The surface this binder covers is mostly loops, with a few stretches of strand, on a ricin B lectin domain-containing protein from Candolleomyces. The binder is a 68-residue minibinder with a leading loop and two helices.

Target sequence: MALVVGKKIITNVQHFNRVADLEGSAVNAPIIGFKRHGQANQIFNFEPTENTQVKISIRVGNQDVYVASVDPSAGAPLRGVDGGVFSLYTVHQRPGEVFKISIESGGRDLFWTLENDAEKTRVTLQPENGGANQLWAPEAV

Starting binder: NREDRAEPELTPEEERIFERAFRPLAQEIEELLRNGGDDSDAELAEATRRWQALLKLRRAIRERRRRQ

Computed backbone of the complex, before any changes:
Amino acid sequence: MALVVGKKIITNVQHFNRVADLEGSAVNAPIIGFKRHGQANQIFNFEPTENTQVKISIRVGNQDVYVASVDPSAGAPLRGVDGGVFSLYTVHQRPGEVFKISIESGGRDLFWTLENDAEKTRVTLQPENGGANQLWAPEAV
Amino acid sequence: NREDRAEPELTPEEERIFERAFRPLAQEIEELLRNGGDDSDAELAEATRRWQALLKLRRAIRERRRRQ
Repeated sequence: MALVVGKKIITNVQHFNRVADLEGSAVNAPIIGFKRHGQANQIFNFEPTENTQVKISIRVGNQDVYVASVDPSAGAPLRGVDGGVFSLYTVHQRPGEVFKISIESGGRDLFWTLENDAEKTRVTLQPENGGANQLWAPEAV
Repeated sequence: NREDRAEPELTPEEERIFERAFRPLAQEIEELLRNGGDDSDAELAEATRRWQALLKLRRAIRERRRRQ
């Protein structure tokens, strides 16, 4: 059961001055780490599916875009795409109401990772590293 | 609409205070993630609870400044 359901702003635990952000509130833009301002491009809607995975969307104007990685691999970015395209993510709850987000690729899990706290650093998919940069804290919106 | 107003920034002093408070907790969380076994879940929960309390306090200070 995914405990992260509905609209959230998600803060990186290691890089605590950064939230996940659809860059420029633009279709096909990457997901980045950015300072929190709480506008729509920082509000991620976690939508449950039948298989305990989630689709994750962001509101852009009059439409929702979905976080997708078309060819997920280590180092790949995440993007907010239109056209009904989406990826299925697994949310891994950790003690203290924090979580990790993964997608399976090539028989392994790749996790949403923020490598540093430089402004506009892309959130990328990486193998599990055991670090807090793959850990996110939800804020209900 | 409060979303039309940029969230107020902390002062440089407030930023330094929060950096000094957040950093050790983030490091403790990393240590518990990497070196802890099943026995560390309670310690991890407490460290993340403290981390989240700091996050909520920072947000509350920003909200109070907006109302000044």

Helix 1 lies against the target's Val13, Phe16 and Ala132, while helix 2 runs from the target's Pro95 to its Glu139. All structures and binding outcomes here are computed predictions, not assay results. Substitutions are always in the binder, and each variant is compared with the parent, the best design so far.

## Phe22Arg + Arg58Ala

Phe22 in helix 1 rests on target Phe16. Arg58 in helix 2 hydrogen-bonds to that residue's backbone and to target Asn17. What is the binding outcome of Phe22Arg + Arg58Ala?

Prediction: A large reduction.

Arg22 still touches Phe16 and bonds to its backbone, but Ala58 makes no lasting contact. Losing the aromatic pairing, Arg58's bonds, or both may explain the drop.

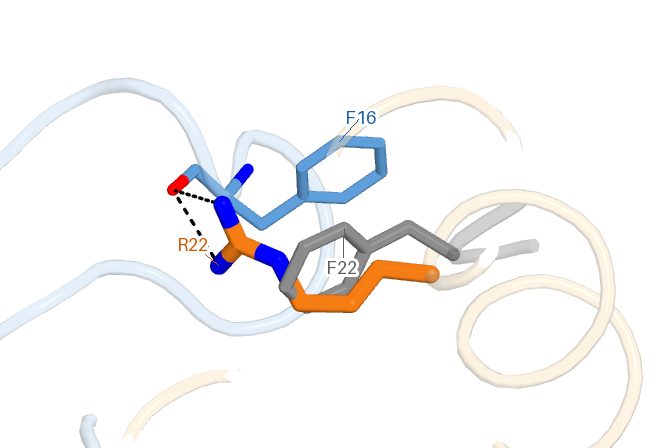
Phe22Arg beside target Phe16, with the old side chain gray, the new one orange and target residues blue. Each close-up shows one of several predicted models, with close polar atoms joined by dashes; the text goes by what most predictions agree on, which may be fewer bonds.

## Glu3Arg

Glu3, in the leading loop, has no stable target contact. Is it fair to say that Glu3Arg outperforms the parent?

Prediction: No, performance is on par.

Arg3 finds no partner either, so the charge reversal probably goes unfelt.

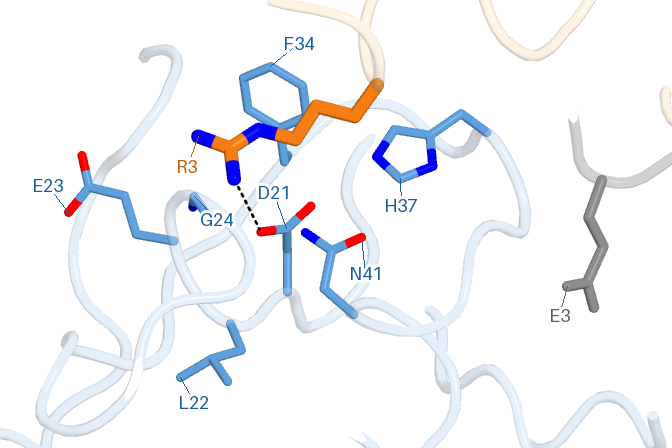
Glu3Arg, with the old binder overlaid on the new pose, and target residues including Phe34, His37 and Asn41.

## Glu30Asn + Thr48Ala

Glu30 in helix 1 touches target Gly131. Thr48 in helix 2 bonds to target Pro95's backbone and contacts Gly96 and Val98. Would Glu30Asn + Thr48Ala outcompete the parent?

Prediction: Yes, plausibly it would.

Asn30 rests on target Ala132 and hydrogen-bonds to its backbone, while Ala48 keeps only the Gly96 contact. A short, neutral amide may suit this loop, though neither substitution is tested alone. This variant becomes the parent.

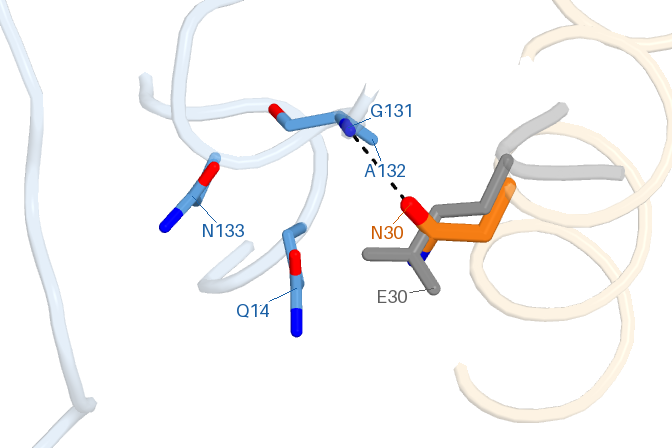
Glu30Asn with target Gln14, Gly131, Ala132 and Asn133.

## Glu7Asp

Glu7, in the leading loop, forms a salt bridge with target Arg36. Should Glu7Asp be considered a gain-of-binding variant?

Prediction: No, it is neutral.

Asp7 keeps the bridge and touches target His37, suggesting that either acid can serve.

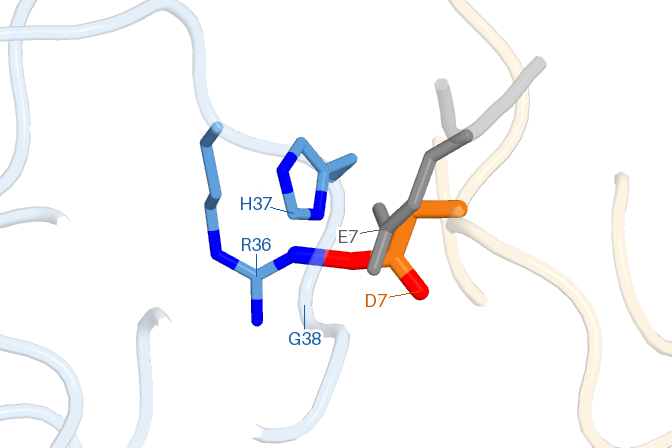
Glu7Asp with target Arg36, His37 and Gly38.

## Glu3Tyr

Glu3 in the loop still has no target partner. Is the binder worse than the parent after Glu3Tyr?

Prediction: No, it binds about the same.

Tyr3 only grazes target Gln39, probably burying too little of its ring to matter.

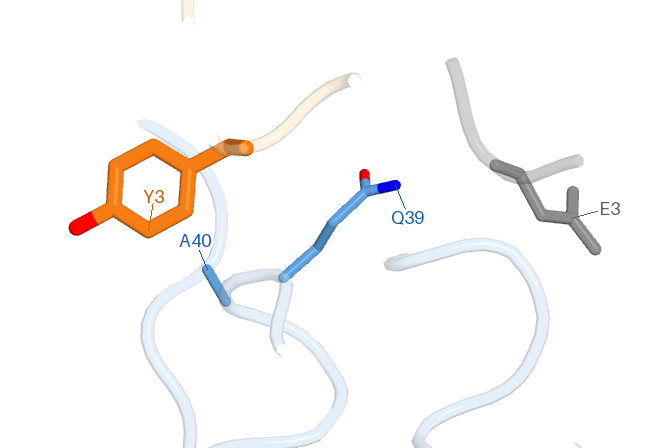
Glu3Tyr, with the old binder overlaid on the new pose, and target Gln39 and Ala40.

## Arg5His + Arg59Gly

Arg5 in the loop brushes target His37 and Gln39. Arg59 in helix 2 forms a salt bridge with target Glu139 but sits near the like-charged Arg36. How does Arg5His + Arg59Gly compare with the parent?

Prediction: It probably matches it.

Neither new residue holds a contact. Relief from repulsion may offset the lost bridge.

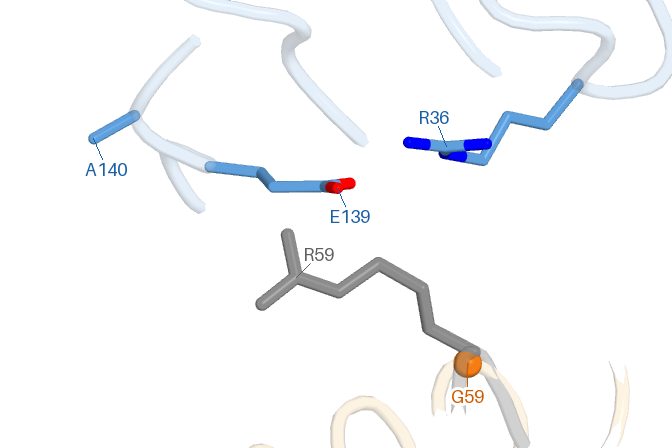
Arg59Gly with target Arg36, Glu139 and Ala140.

## Gln52Arg

Gln52 in helix 2 hydrogen-bonds to the backbone of target Gly96 and Glu97. What does Gln52Arg do to binding?

Prediction: It improves it.

Arg52 lies against Glu97 and forms a salt bridge with it, and this charge pairing is the likely benefit. The binder's loop also gains backbone hydrogen bonds, from Asp4 to target Gln39 and from Glu7 to target His37. This variant becomes the parent.

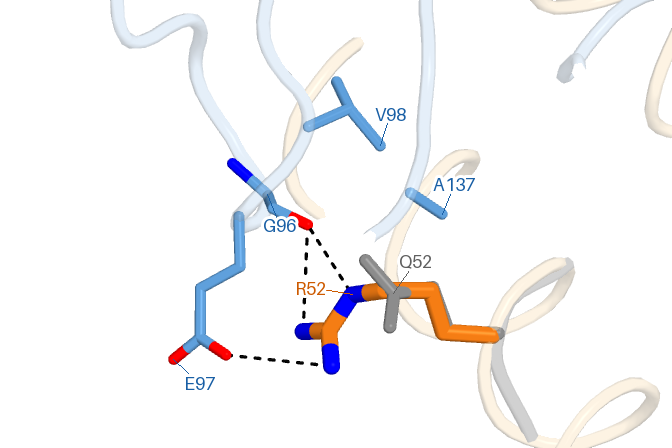
Gln52Arg with target Gly96, Glu97, Val98 and Ala137.

## Ala45Gly + Trp51His

In helix 2, Ala45 touches target Pro95. Trp51 spans target Thr11, Asn12, Val13, Phe16 and Ala137, and bonds to Val13's backbone. Can we say that Ala45Gly + Trp51His outperforms the parent?

Prediction: No, they are on par.

Gly45 skims Pro95 and Gly96, and His51 retains only Val13. Histidine's ring NH can stand in for tryptophan's, and that preserved hydrogen bond may matter more than bulk.

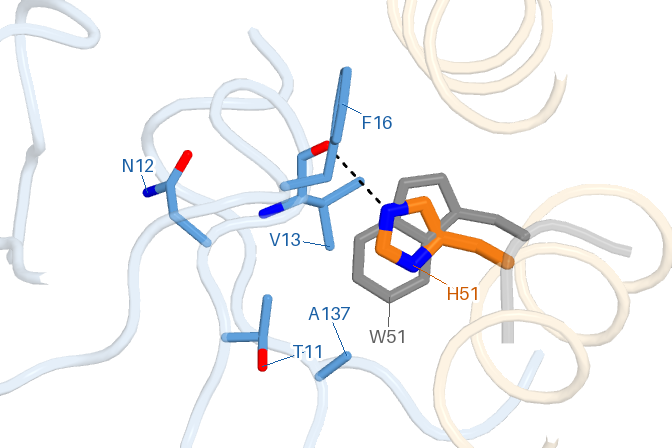
Trp51His with target Thr11, Asn12, Val13, Phe16 and Ala137.

## Glu7Leu + Trp51His

Glu7 now lies along target Arg36, His37 and Gly38, with its salt bridge and backbone bond. Trp51 covers the patch around target Val13. Would Glu7Leu + Trp51His outcompete the parent?

Prediction: No, it would plausibly lose.

Leu7 hardly reaches Arg36 and His37, while His51 again holds Val13. Since histidine was tolerated before, suspicion falls on leucine, which cannot pair with arginine's charge, although it is not tested alone.

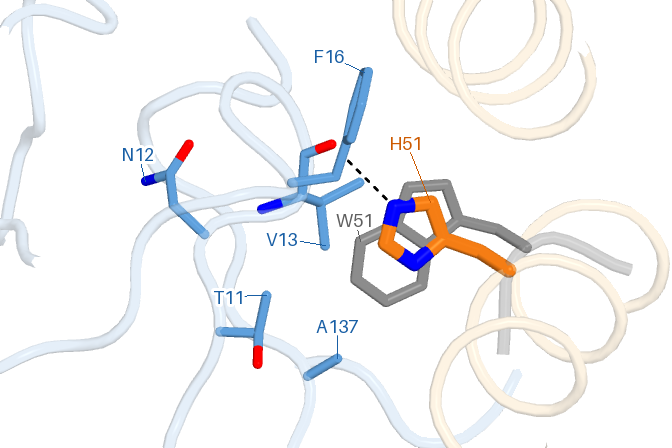
Trp51His with target Val13 and nearby Thr11, Asn12, Phe16 and Ala137.

## Arg5Glu

Arg5 in the loop makes only glancing contact with target Gln39. Does Arg5Glu count as a gain of binding?

Prediction: No, binding is unchanged.

Glu5 just brushes target His37 and Gln39, so this position seems too peripheral for charge to matter.

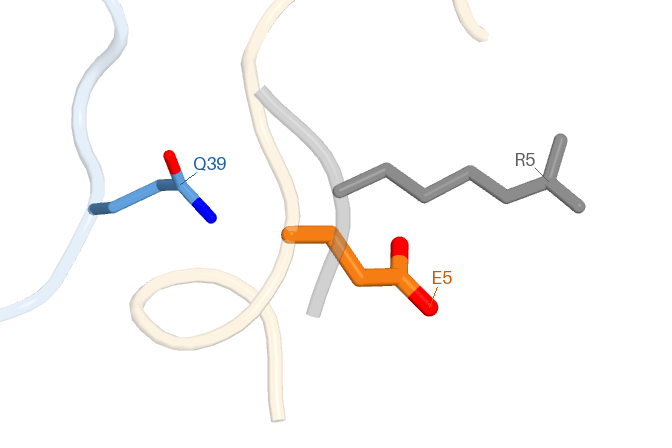
Arg5Glu beside target Gln39.

## Glu9Asn + Glu19Gln

Glu9 in the loop forms a salt bridge with target Lys35. Glu19 in helix 1 touches target Phe16 and hydrogen-bonds to Asn17. Is the binder worse than the parent after Glu9Asn + Glu19Gln?

Prediction: Yes, it binds worse.

Asn9 loses the bridge, Gln19 keeps only Phe16, and the backbone bonds at binder Asp4 and Glu7 disappear. Amides appear to be poor replacements for one or both acids.

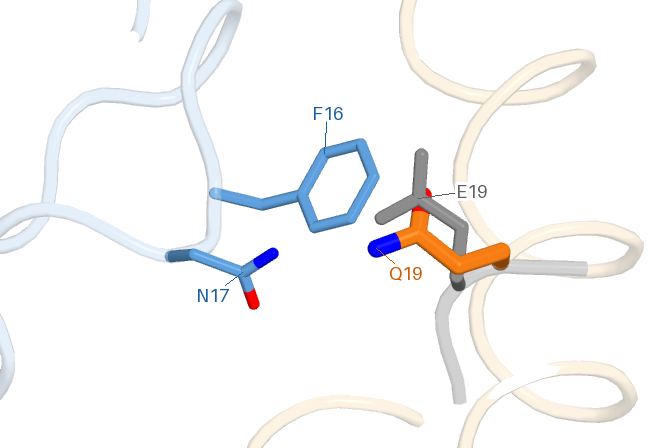
Glu19Gln with target Phe16 and Asn17.

## Leu33Ile + Ala45Val

Leu33 in helix 1 nestles against target Gly131, Ala132 and Leu135. Ala45 in helix 2 meets target Pro95. How does Leu33Ile + Ala45Val fare against the parent?

Prediction: It probably underperforms by a wide margin.

Ile33 keeps Leu135 but otherwise shifts to target Gly130, and Val45 stays on Pro95. Binder Ile29 leaves target Val13, and binder Asp41 leaves Pro95. Both new side chains branch close to the backbone, so either could disturb how the helices sit.

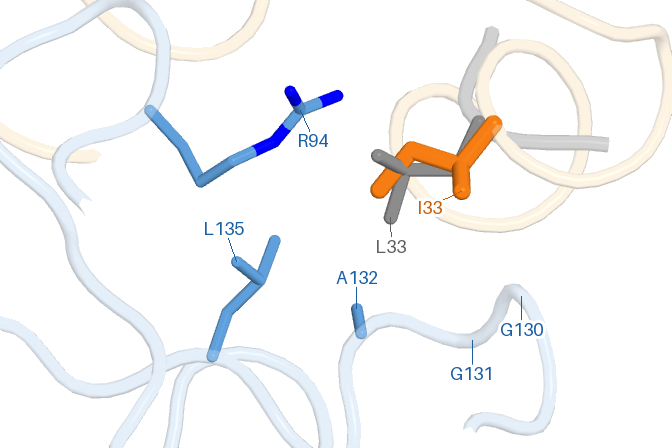
Leu33Ile with target Arg94, Gly130, Gly131, Ala132 and Leu135.

## Arg5Pro + Trp51His

Arg5 grazes target Gln39, and Trp51 spreads over target Val13 and its neighbours. What is the outcome of Arg5Pro + Trp51His?

Prediction: No meaningful shift in binding.

Pro5 likewise grazes Gln39, and His51 keeps its packing and hydrogen bond at Val13. This strengthens the inference that Glu7Leu drove the earlier loss.

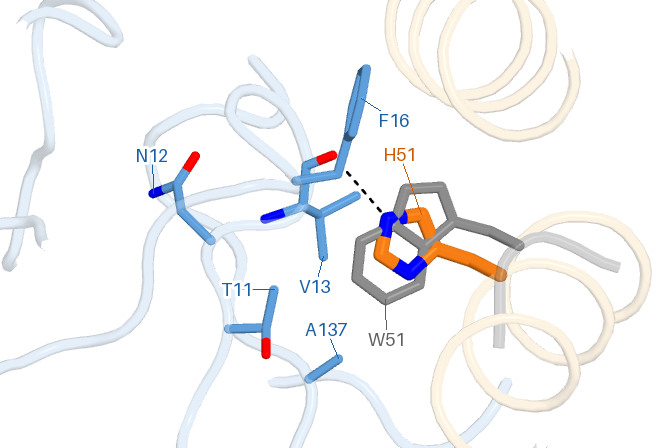
Trp51His alongside target Thr11, Asn12, Val13, Phe16 and Ala137.

## Leu10Phe + Ala26Val

Leu10 in the loop has no lasting target contact, and Ala26 in helix 1 touches target Phe16. Is it true that Leu10Phe + Ala26Val outperforms the parent?

Prediction: No, they perform alike.

Phe10 stays unengaged, while Val26 adds target Gln14. The backbone bonds at binder Asp4 and Glu7 vanish, so they are either dispensable or offset by the added packing.

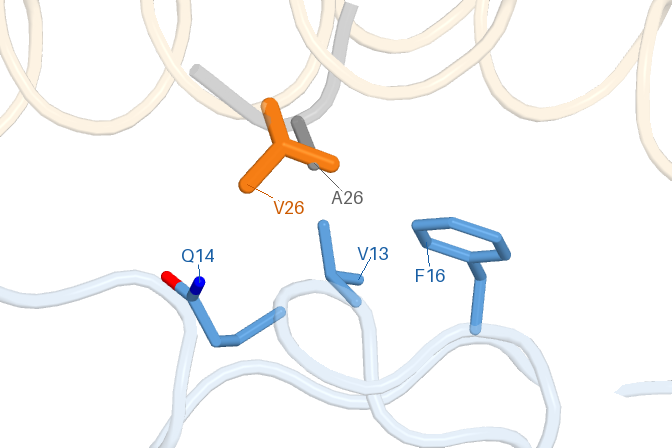
Ala26Val with target Val13, Gln14 and Phe16.

## Glu19Asp

Glu19 in helix 1 rests on target Phe16 and bonds to Asn17. Would Glu19Asp outcompete the parent?

Prediction: Plausibly not; they look evenly matched.

Asp19 preserves both interactions, so the shorter acid apparently reaches far enough.

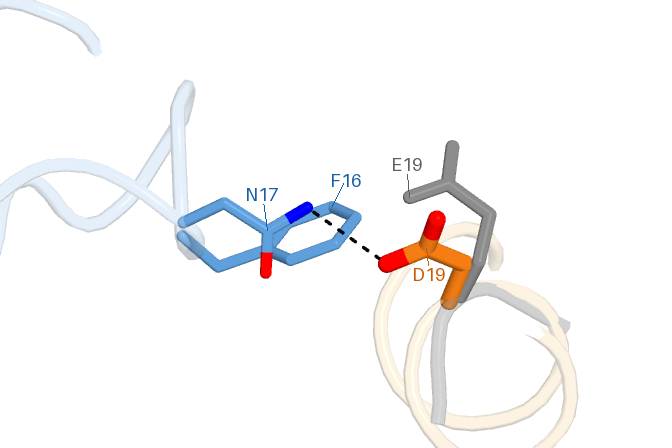
Glu19Asp with target Phe16 and Asn17.

## Glu19Asp + Leu57Arg

Glu19 contacts target Phe16 and Asn17, whereas Leu57 in helix 2 has no regular target partner. Is Glu19Asp + Leu57Arg a gain-of-binding variant?

Prediction: No, it is neutral.

Asp19 again keeps both contacts. Arg57 makes none, which probably explains why its charge is tolerated.

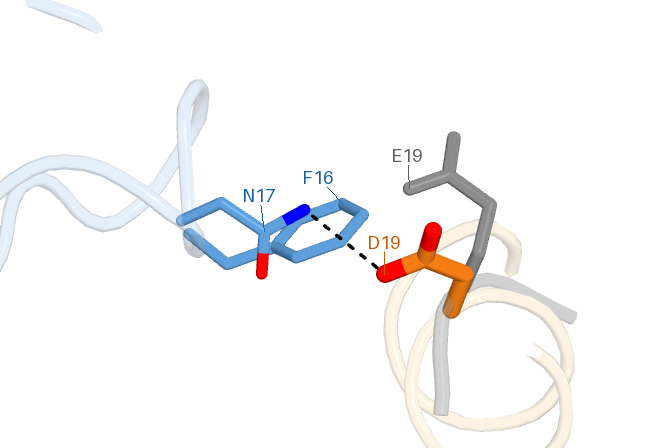
Glu19Asp beside target Phe16 and Asn17.

## What the target wants

The best design carries Glu30Asn + Thr48Ala + Gln52Arg and is predicted to bind far better than the start, with a confidently modelled interface.

Final binder: NREDRAEPELTPEEERIFERAFRPLAQEINELLRNGGDDSDAELAEAARRWRALLKLRRAIRERRRRQ

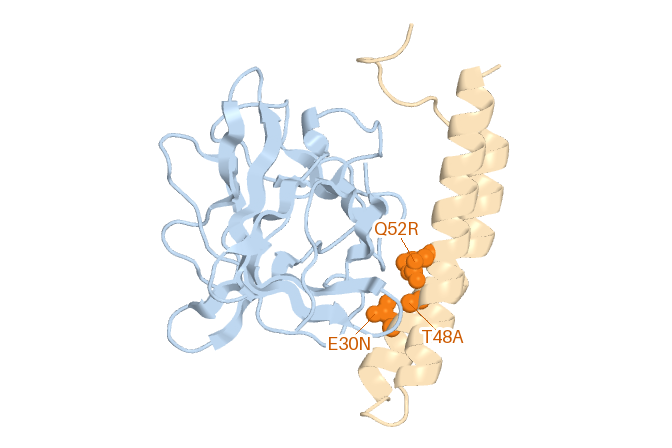
The final complex, with the target pale blue, the binder pale orange and side chains that differ from the start as orange spheres.

The predictions favor arginine at binder position 52, facing target Glu97, and asparagine at 30, by target Ala132, together with alanine at 48. They favor keeping Phe22 and Arg58 around target Phe16, and Leu33 with a small residue at 45 against the target's Ala132 and Pro95 loops. Position 51 accepts tryptophan or histidine, both able to bond to target Val13's backbone.

Acids are favored at binder positions 7, 9 and 19, facing target Arg36, Lys35 and Asn17, and aspartate serves at 7 and 19. Positions 3, 5, 10, 57 and 59 tolerate the changes tried.

The predictions argue against neutralizing those acids, replacing Phe22 and Arg58 together, or combining isoleucine at 33 with valine at 45. Each warning comes from paired substitutions, so the cost of any single one remains uncertain.